# Substitutions in a minibinder against SoxY

The binder covers a surface of the thiosulfate oxidation carrier protein SoxY, from Neomegalonema, formed mainly by two β-strands and their adjoining loops. The 70-residue minibinder lays its own second and third strands along them, pairing backbone to backbone. All complexes described here are models, and the binding outcomes are predicted from them rather than measured.

Target sequence: MLRTSSPPTDRLGGGRATRREALGGALALGALAAFGGGGAQAEETPRIGPATAEALAARGWSEAAFDPRLSLTLPEVVENGANAPVDLAMSDLPEGVFVKRLGLYAEANFTPEIAVYRFGPATGAPMRISARARLAESQTVLAVAELSDGSLLAADFPVKVAIGGCAG

Starting binder: MEKFEFDVTVKDKKGNPVTFKVELEINTDSFQLPPTRVYFEVDGLRYLLIFTFDQDGDKVTVKLKVIDLN

Folding the sequences together gives this model.
Amino acid sequence: MLRTSSPPTDRLGGGRATRREALGGALALGALAAFGGGGAQAEETPRIGPATAEALAARGWSEAAFDPRLSLTLPEVVENGANAPVDLAMSDLPEGVFVKRLGLYAEANFTPEIAVYRFGPATGAPMRISARARLAESQTVLAVAELSDGSLLAADFPVKVAIGGCAG
Amino acid sequence: MEKFEFDVTVKDKKGNPVTFKVELEINTDSFQLPPTRVYFEVDGLRYLLIFTFDQDGDKVTVKLKVIDLN
Repeated sequence: MLRTSSPPTDRLGGGRATRREALGGALALGALAAFGGGGAQAEETPRIGPATAEALAARGWSEAAFDPRLSLTLPEVVENGANAPVDLAMSDLPEGVFVKRLGLYAEANFTPEIAVYRFGPATGAPMRISARARLAESQTVLAVAELSDGSLLAADFPVKVAIGGCAG
Repeated sequence: MEKFEFDVTVKDKKGNPVTFKVELEINTDSFQLPPTRVYFEVDGLRYLLIFTFDQDGDKVTVKLKVIDLN
């Protein structure tokens, strides 16, 4: 804590600095959400726990922004979490730009980073992947794409899982 | 995380070979071994890569199948 601050001395800060704390966890992508996500954003933005945030930072992806050009789709309800279908696609890229890397994350899994794919010009534009993932429980799945021009795009998808994909 | 790299060669419209690399880095605890499908295009020609994962003892192996969608 640090209400330090000094400045105003007083007060307040106390009650909110917490803001930074409240954001800290949410803000791995928060820079992005922070601009648009006012108010209830902590509840309307993806929950990014410390492990996911650390994994994104290790890839240099902390500042990824939500962008509809990246499509992440799963069934809204997955009956068997051990075998959840995942579809990824990218559209509307400028000429000459391709997806260089793409990562998938499931915060409620023991290790949130599920997979990272790396592409070249032929496979990253257009990019489309159909894969399967193990989801331990109901959660929001997150995808982050790093484009060849340096842009970082994100998409998420909340999934309900009837039978968890982890025996533990 | 385990890494797998592949060199993939297909032909363009003129019949010339085009080679590119695909790399997968996966967490084997969270990644199911059903095939992974990657779609791509070269000169408007469409292709599908099917990566099939198989475990032999302690070793995970990967087989690649290229399907022409044109």

Each round alters the working design, the best binder up to that point, and is compared with it. Substitutions always refer to the binder and are kept only where stated.

## 1. K13S, D29K and Q32P

All three positions lie in binder loops. K13 has no steady target contact, D29 grazes target R134, and Q32 touches target A82, N83, R132 and A133, hydrogen-bonding to the A82 backbone.

The variant is predicted to bind much more tightly and becomes the working design. K29 makes a backbone hydrogen bond to target R134 and reaches G168, P32 rests against target R132, A133 and R134, and S13 stays off the interface. Binder K21 also gains backbone pairing with target G120. Proline may stiffen the loop, and losing an acid near the target's C-terminus may help, but neither effect is isolated.

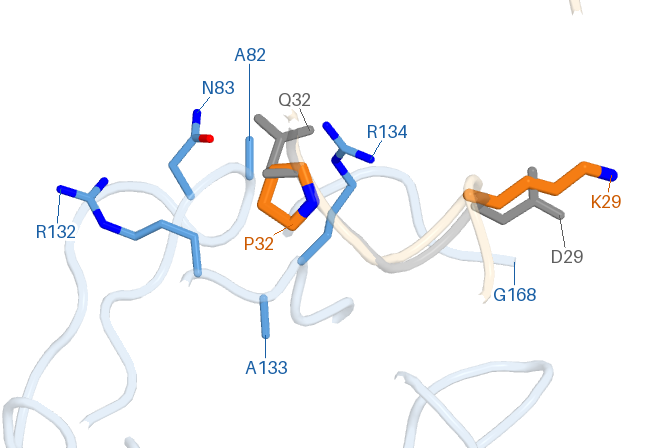
Q32P and D29K beside target A82, N83, R132, A133, R134 and G168, with old side chains gray, new ones orange and target residues blue. Throughout, dashed lines are the polar contacts of just the one model drawn; the text counts only contacts that most of the models share.

## 2. V42M

Binder V42, in the third strand, lies against target A122.

The substitution is predicted to be damaging. Methionine touches the same alanine and gains no other partner. A longer, more flexible chain may suit the strand less well than β-branched valine.

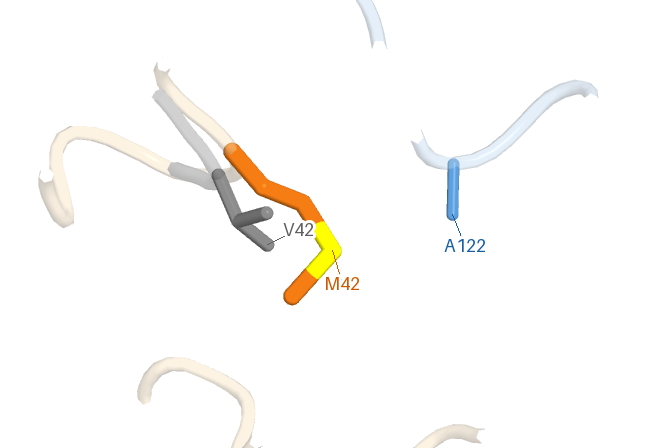
V42M beside target A122.

## 3. P34K

Binder P34, in the loop before the third strand, contacts target R132.

The variant scores above the working design, and P34K is carried forward. Lysine keeps the R132 contact and also reaches target N83. Its length probably provides the benefit, since its charge offers no attraction to arginine.

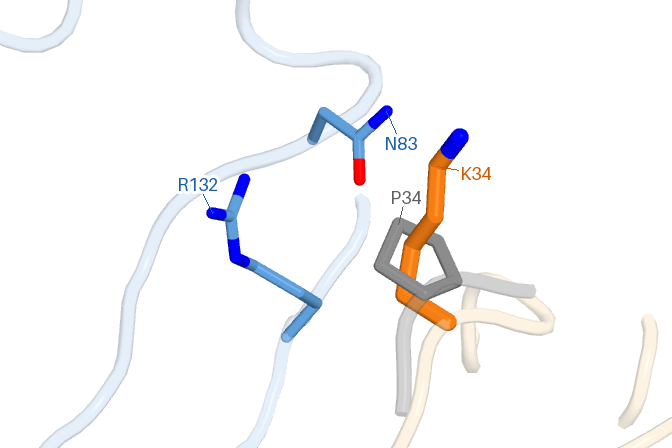
P34K with target N83 and R132.

## 4. I26F

Binder I26, in the second strand, only brushes target I114 and A115.

Phenylalanine is predicted to be tolerated, without enough change to be kept. The ring settles against target A115, while binder M1 loses that contact and binder T36 gains one with target Y117. The extra bulk seems to redistribute packing with little net benefit.

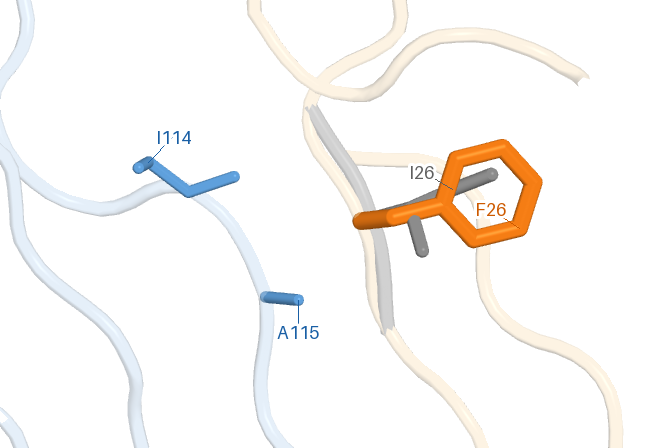
I26F next to target I114 and A115.

## 5. P32L, K34P and V66T

Binder P32 lies along target R132, A133 and R134, and K34 touches target N83 and R132. V66, in the binder's fifth strand, has no lasting target contact.

This combination scores far below the working design. L32 retains only target R134, P34 only R132, and T66 remains off the interface. Binder K29 and E41 lose their backbone hydrogen bonds to the target. Undoing P34K probably explains part of the decline, though the other shares cannot be separated.

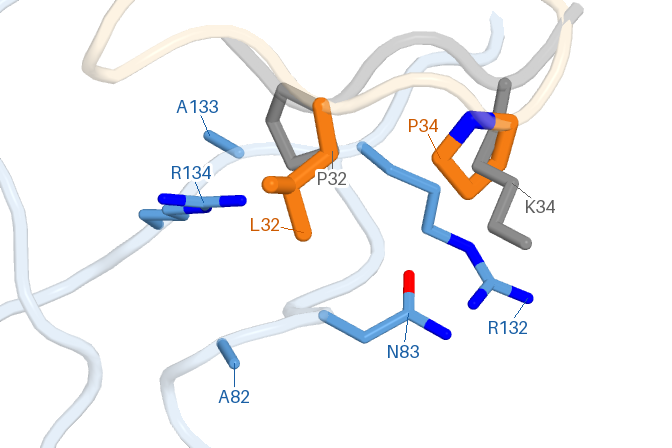
P32L and K34P among target A82, N83, R132, A133 and R134.

## 6. L24K, F31R and V42L

Binder L24, in the second strand, contacts target Y117. Loop residue F31 covers target I114 and A115, and V42 meets target A122.

Predicted binding is much weaker, and the complex cannot be modelled reliably enough to assign contacts. Placing positive charges at two hydrophobic contacts is a plausible cause, although V42L may contribute.

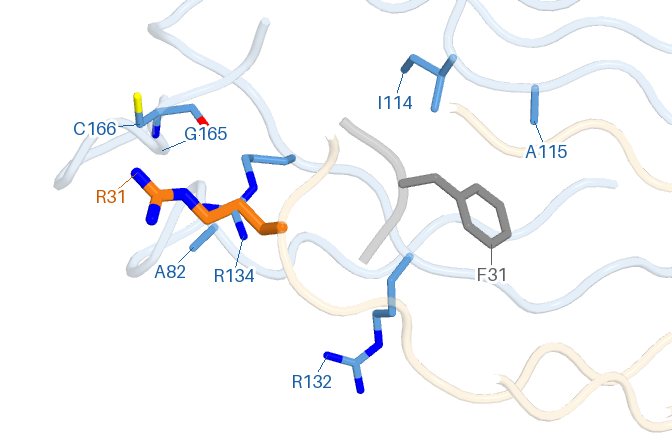
F31R, with the variant overlaid on the earlier design's pose, near target A82, I114, A115, R132, R134, G165 and C166.

## 7. P32M, F40S and E41Q

Binder P32 rests on target R132, A133 and R134. In the third strand, F40 touches target T123, while E41 pairs with the backbone of target G124 and contacts P126.

The set is predicted to be severely damaging. Yet M32 adds target N83 and a backbone bond to R132, and S40 hydrogen-bonds to the backbone of target A122 and T123. Q41 shifts its pairing to target A125, while binder K29 loses its bond to target R134. The new bonds may not repay the loss of a rigid proline and a large aromatic ring.

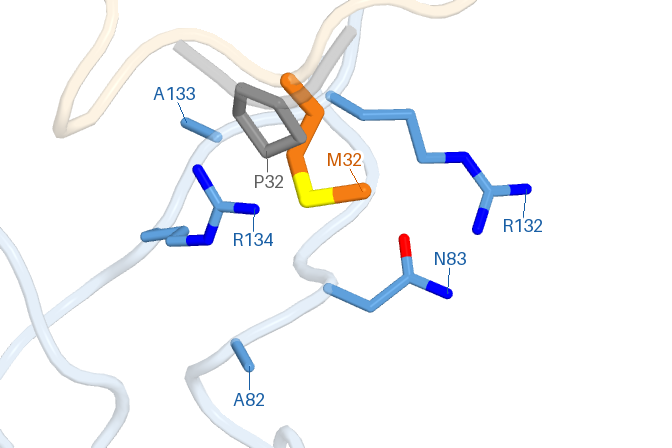
P32M with target A82, N83, R132, A133 and R134.

## 8. K29Y, R37Q and V38L

Binder K29 bonds to target R134 and touches G168. In the third strand, R37 pairs with the backbone of target S130, and V38 nestles against target F119, M127 and I129.

The variant is predicted to bind far more weakly. Y29 and Q37 keep their backbone bonds, but Y29 loses target G168, and L38 trades target M127 for T123. Binder F20, K21 and V22 lose contacts with target F119 and G120. The larger leucine might push the second strand away, though it is not tested alone.

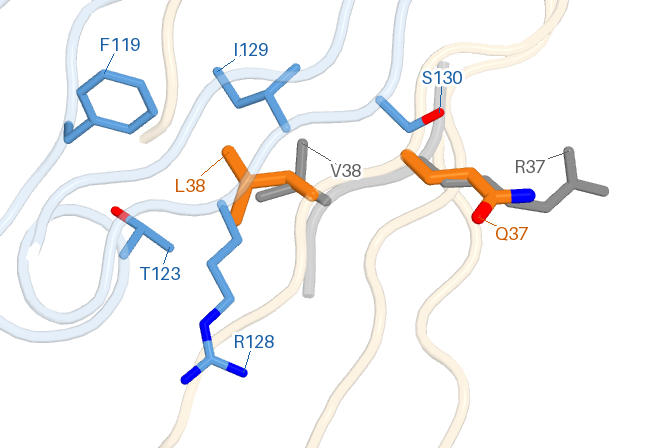
V38L and R37Q, with the old binder overlaid on the new pose, beside target F119, T123, R128, I129 and S130.

## 9. K29L, F31M and Y39R

Binder K29 contacts target R134 and G168, and F31 covers target I114 and A115. Y39, in the third strand, pairs with the backbone of target R128 and also leans against that residue.

The variant scores about level with the working design, which stays in place. L29 and R39 keep only their backbone bonds, and M31 skims target Y117 and R132. The preserved backbone bonds may matter, but the contacts do not explain why the lost packing costs so little.

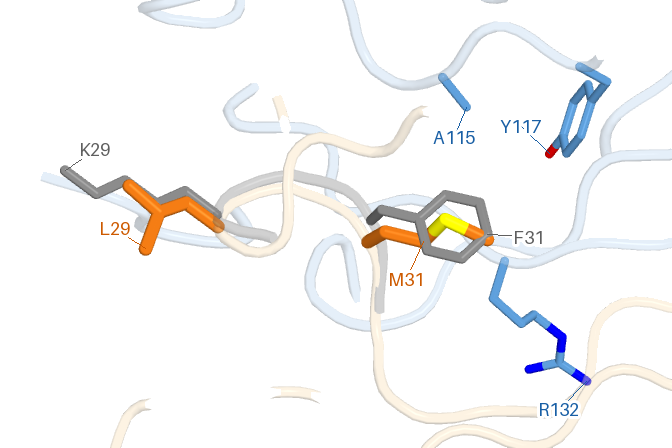
F31M and K29L, with the old binder overlaid on the new pose, near target A115, Y117 and R132.

## 10. Y39A

Binder Y39 engages target R128 through both backbone pairing and side-chain packing.

Alanine is predicted to be tolerated, with no gain to carry forward. The packing disappears and the hydrogen bond remains. As with arginine in round 9, this suggests that the position contributes mainly through its backbone.

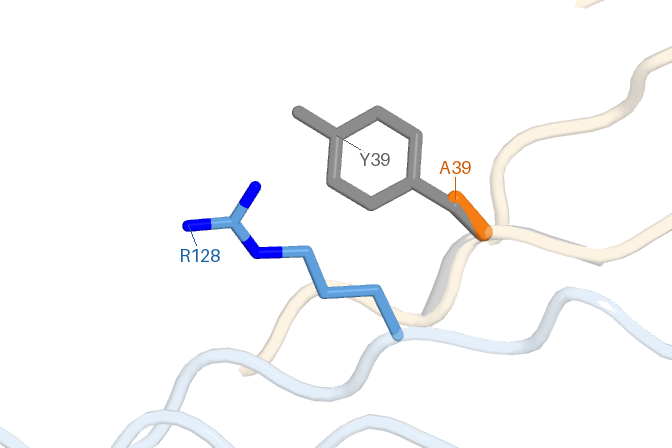
Y39A opposite target R128.

## 11. E25W, F31D and P32H

Binder E25, in the second strand, forms a salt bridge with target R59 and pairs with the V116 backbone. F31 lies over target I114 and A115, and P32 along target R132, A133 and R134.

These substitutions score far below the working design, and the model finds no dependable binding arrangement. Tryptophan cannot form the salt bridge, aspartate is poorly matched to a hydrophobic patch, and histidine lacks proline's rigidity. Any of these could be responsible.

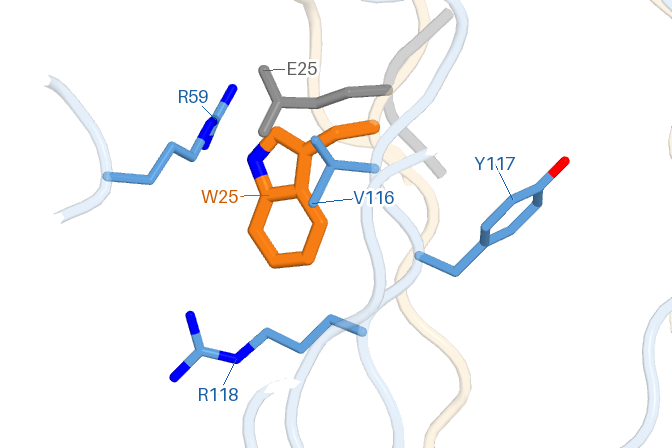
E25W near target R59, V116, Y117 and R118.

## 12. N27A

Binder N27, at the end of the second strand, touches target I114 and pairs with its backbone.

The substitution is predicted to be strongly damaging. Alanine preserves both interactions, and binder F40 gains target A122, but binder F20, K21 and V22 lose contacts with target F119 and G120. The local contacts do not explain this. Asparagine may help shape the following loop and thereby position the strand.

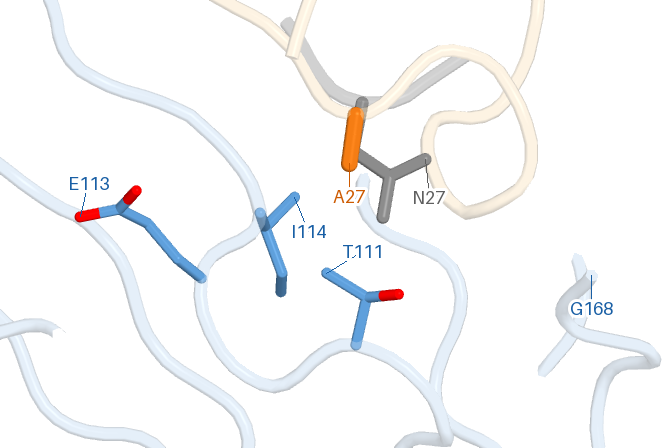
N27A with target T111, E113, I114 and G168.

## 13. V22E, E23W and R37Y

In the binder's second strand, V22 touches target F119, and E23 meets target R118 through backbone pairing, packing and a salt bridge. R37 pairs with target S130.

The variant is predicted to bind much more weakly. E22 adds a hydrogen bond to target T123 and Y37 adds packing against target S130, but W23 forfeits the salt bridge and binder E41 loses its pairing with target G124. The missing charge pair and an acid beside hydrophobic F119 are both plausible costs.

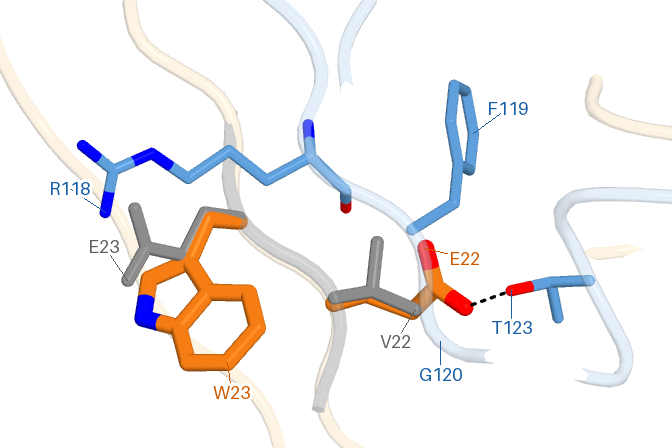
E23W and V22E beside target R118, F119, G120 and T123.

## 14. L24K, K29M and V42M

Binder L24 contacts target Y117, K29 engages target R134 and G168, and V42 touches target A122.

The combination scores far below the working design. K24 still meets Y117, M29 keeps G168 but loses the R134 bond, and M42 scarcely reaches A122. V42M is unfavorable alone in round 2, and a charge at position 24 may add to the penalty.

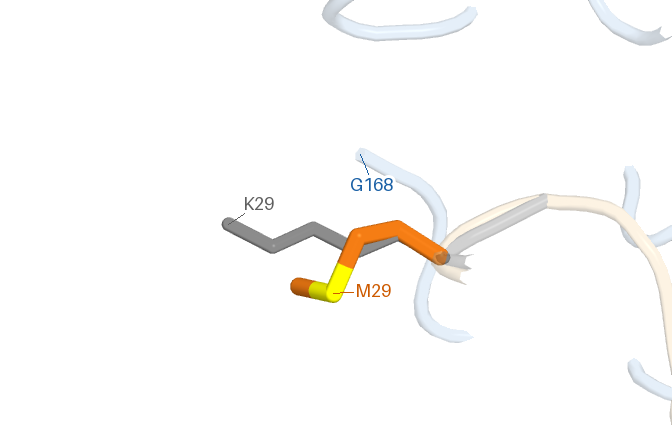
K29M next to target G168.

## 15. M1Y

M1, at the binder's N-terminus, rests against target E113 and A115.

Tyrosine is predicted to be highly damaging. It hydrogen-bonds to target E113, including its backbone, but leaves A115, and binder F20, K21 and V22 lose contacts with target F119 and G120. The rigid ring may shift the binder at the expense of the second strand's far end.

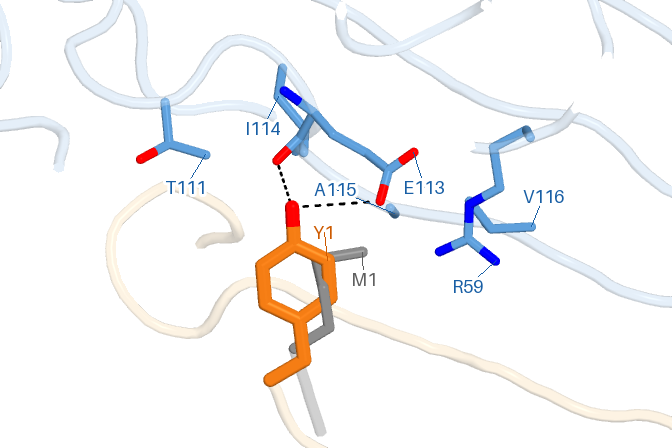
M1Y among target R59, T111, E113, I114, A115 and V116.

## 16. F31M

Binder F31 covers the hydrophobic side chains of target I114 and A115.

The variant is predicted to bind more weakly. Methionine makes only glancing contacts, spread from target I114 to R134, and binder K29 and E41 lose their backbone bonds to the target. A ring probably seats the loop more firmly, although the neutral result in round 9 suggests that other substitutions can offset its loss.

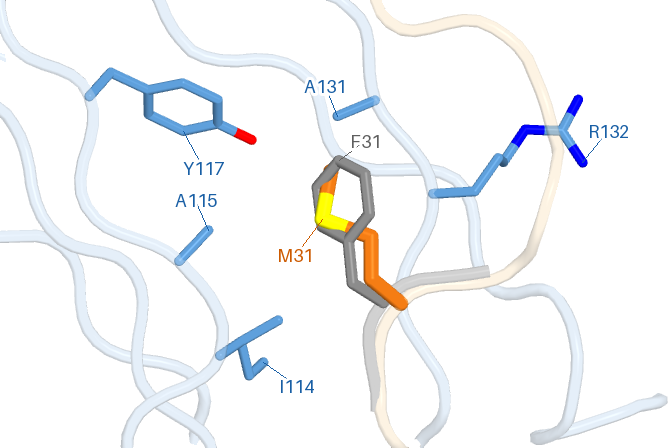
F31M near target I114, A115, Y117, A131 and R132.

## 17. L24M, R37F and V38M

Binder L24 touches target Y117, R37 pairs with target S130, and V38 fits against target F119, M127 and I129.

The variant scores below the working design. M24 keeps Y117, F37 adds packing against S130, and M38 exchanges M127 for Y117. As in round 8, the binder's second strand loses contacts with target F119 and G120. Both rounds enlarge position 38, suggesting crowding, but both also replace R37.

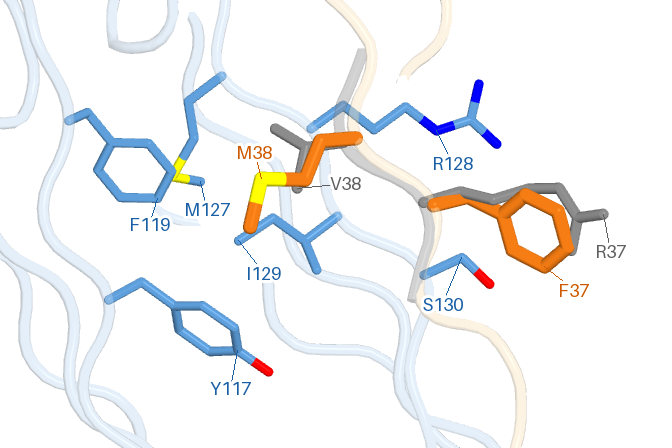
V38M and R37F with target Y117, F119, M127, R128, I129 and S130.

## The final design

The best design comes from round 3 and carries K13S, D29K, Q32P and P34K. It is predicted to bind far more tightly than the starting binder, with a confidently modelled interface.

Final binder: MEKFEFDVTVKDSKGNPVTFKVELEINTKSFPLKPTRVYFEVDGLRYLLIFTFDQDGDKVTVKLKVIDLN

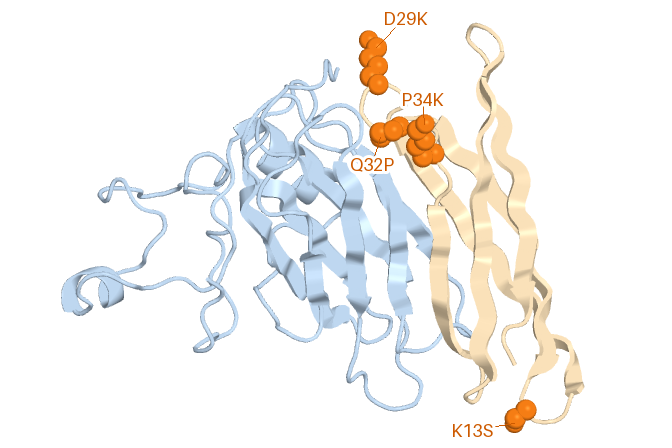
The final complex, with the target pale blue, the binder pale orange and side chains that differ from the start as orange spheres.

## What the predictions favor

The predictions favor continuous backbone pairing, with binder positions 21–27 along target I114–G120 and positions 37–41 along target G124–S130. Contacts near target F119 and G120 often vanish in lower-scoring variants, even after distant substitutions.

In the binder loop, the preferred combination is K29, F31, P32 and K34: an aromatic ring over target I114 and A115, proline along target R132–R134, and a long side chain reaching target N83. Single substitutions support keeping binder M1, N27, F31, K34 and V42. Grouped substitutions suggest, less firmly, acids at binder positions 23 and 25 for target R118 and R59, and hydrophobic residues at 22, 24, 38 and 40, with compact valine at 38. Binder position 26 accepts phenylalanine, and 39 needs little more than its backbone.

The predictions disfavor charges at the hydrophobic contacts, bulky replacements for the salt-bridging acids, and new hydrogen bonds gained at the cost of existing packing or strand pairing.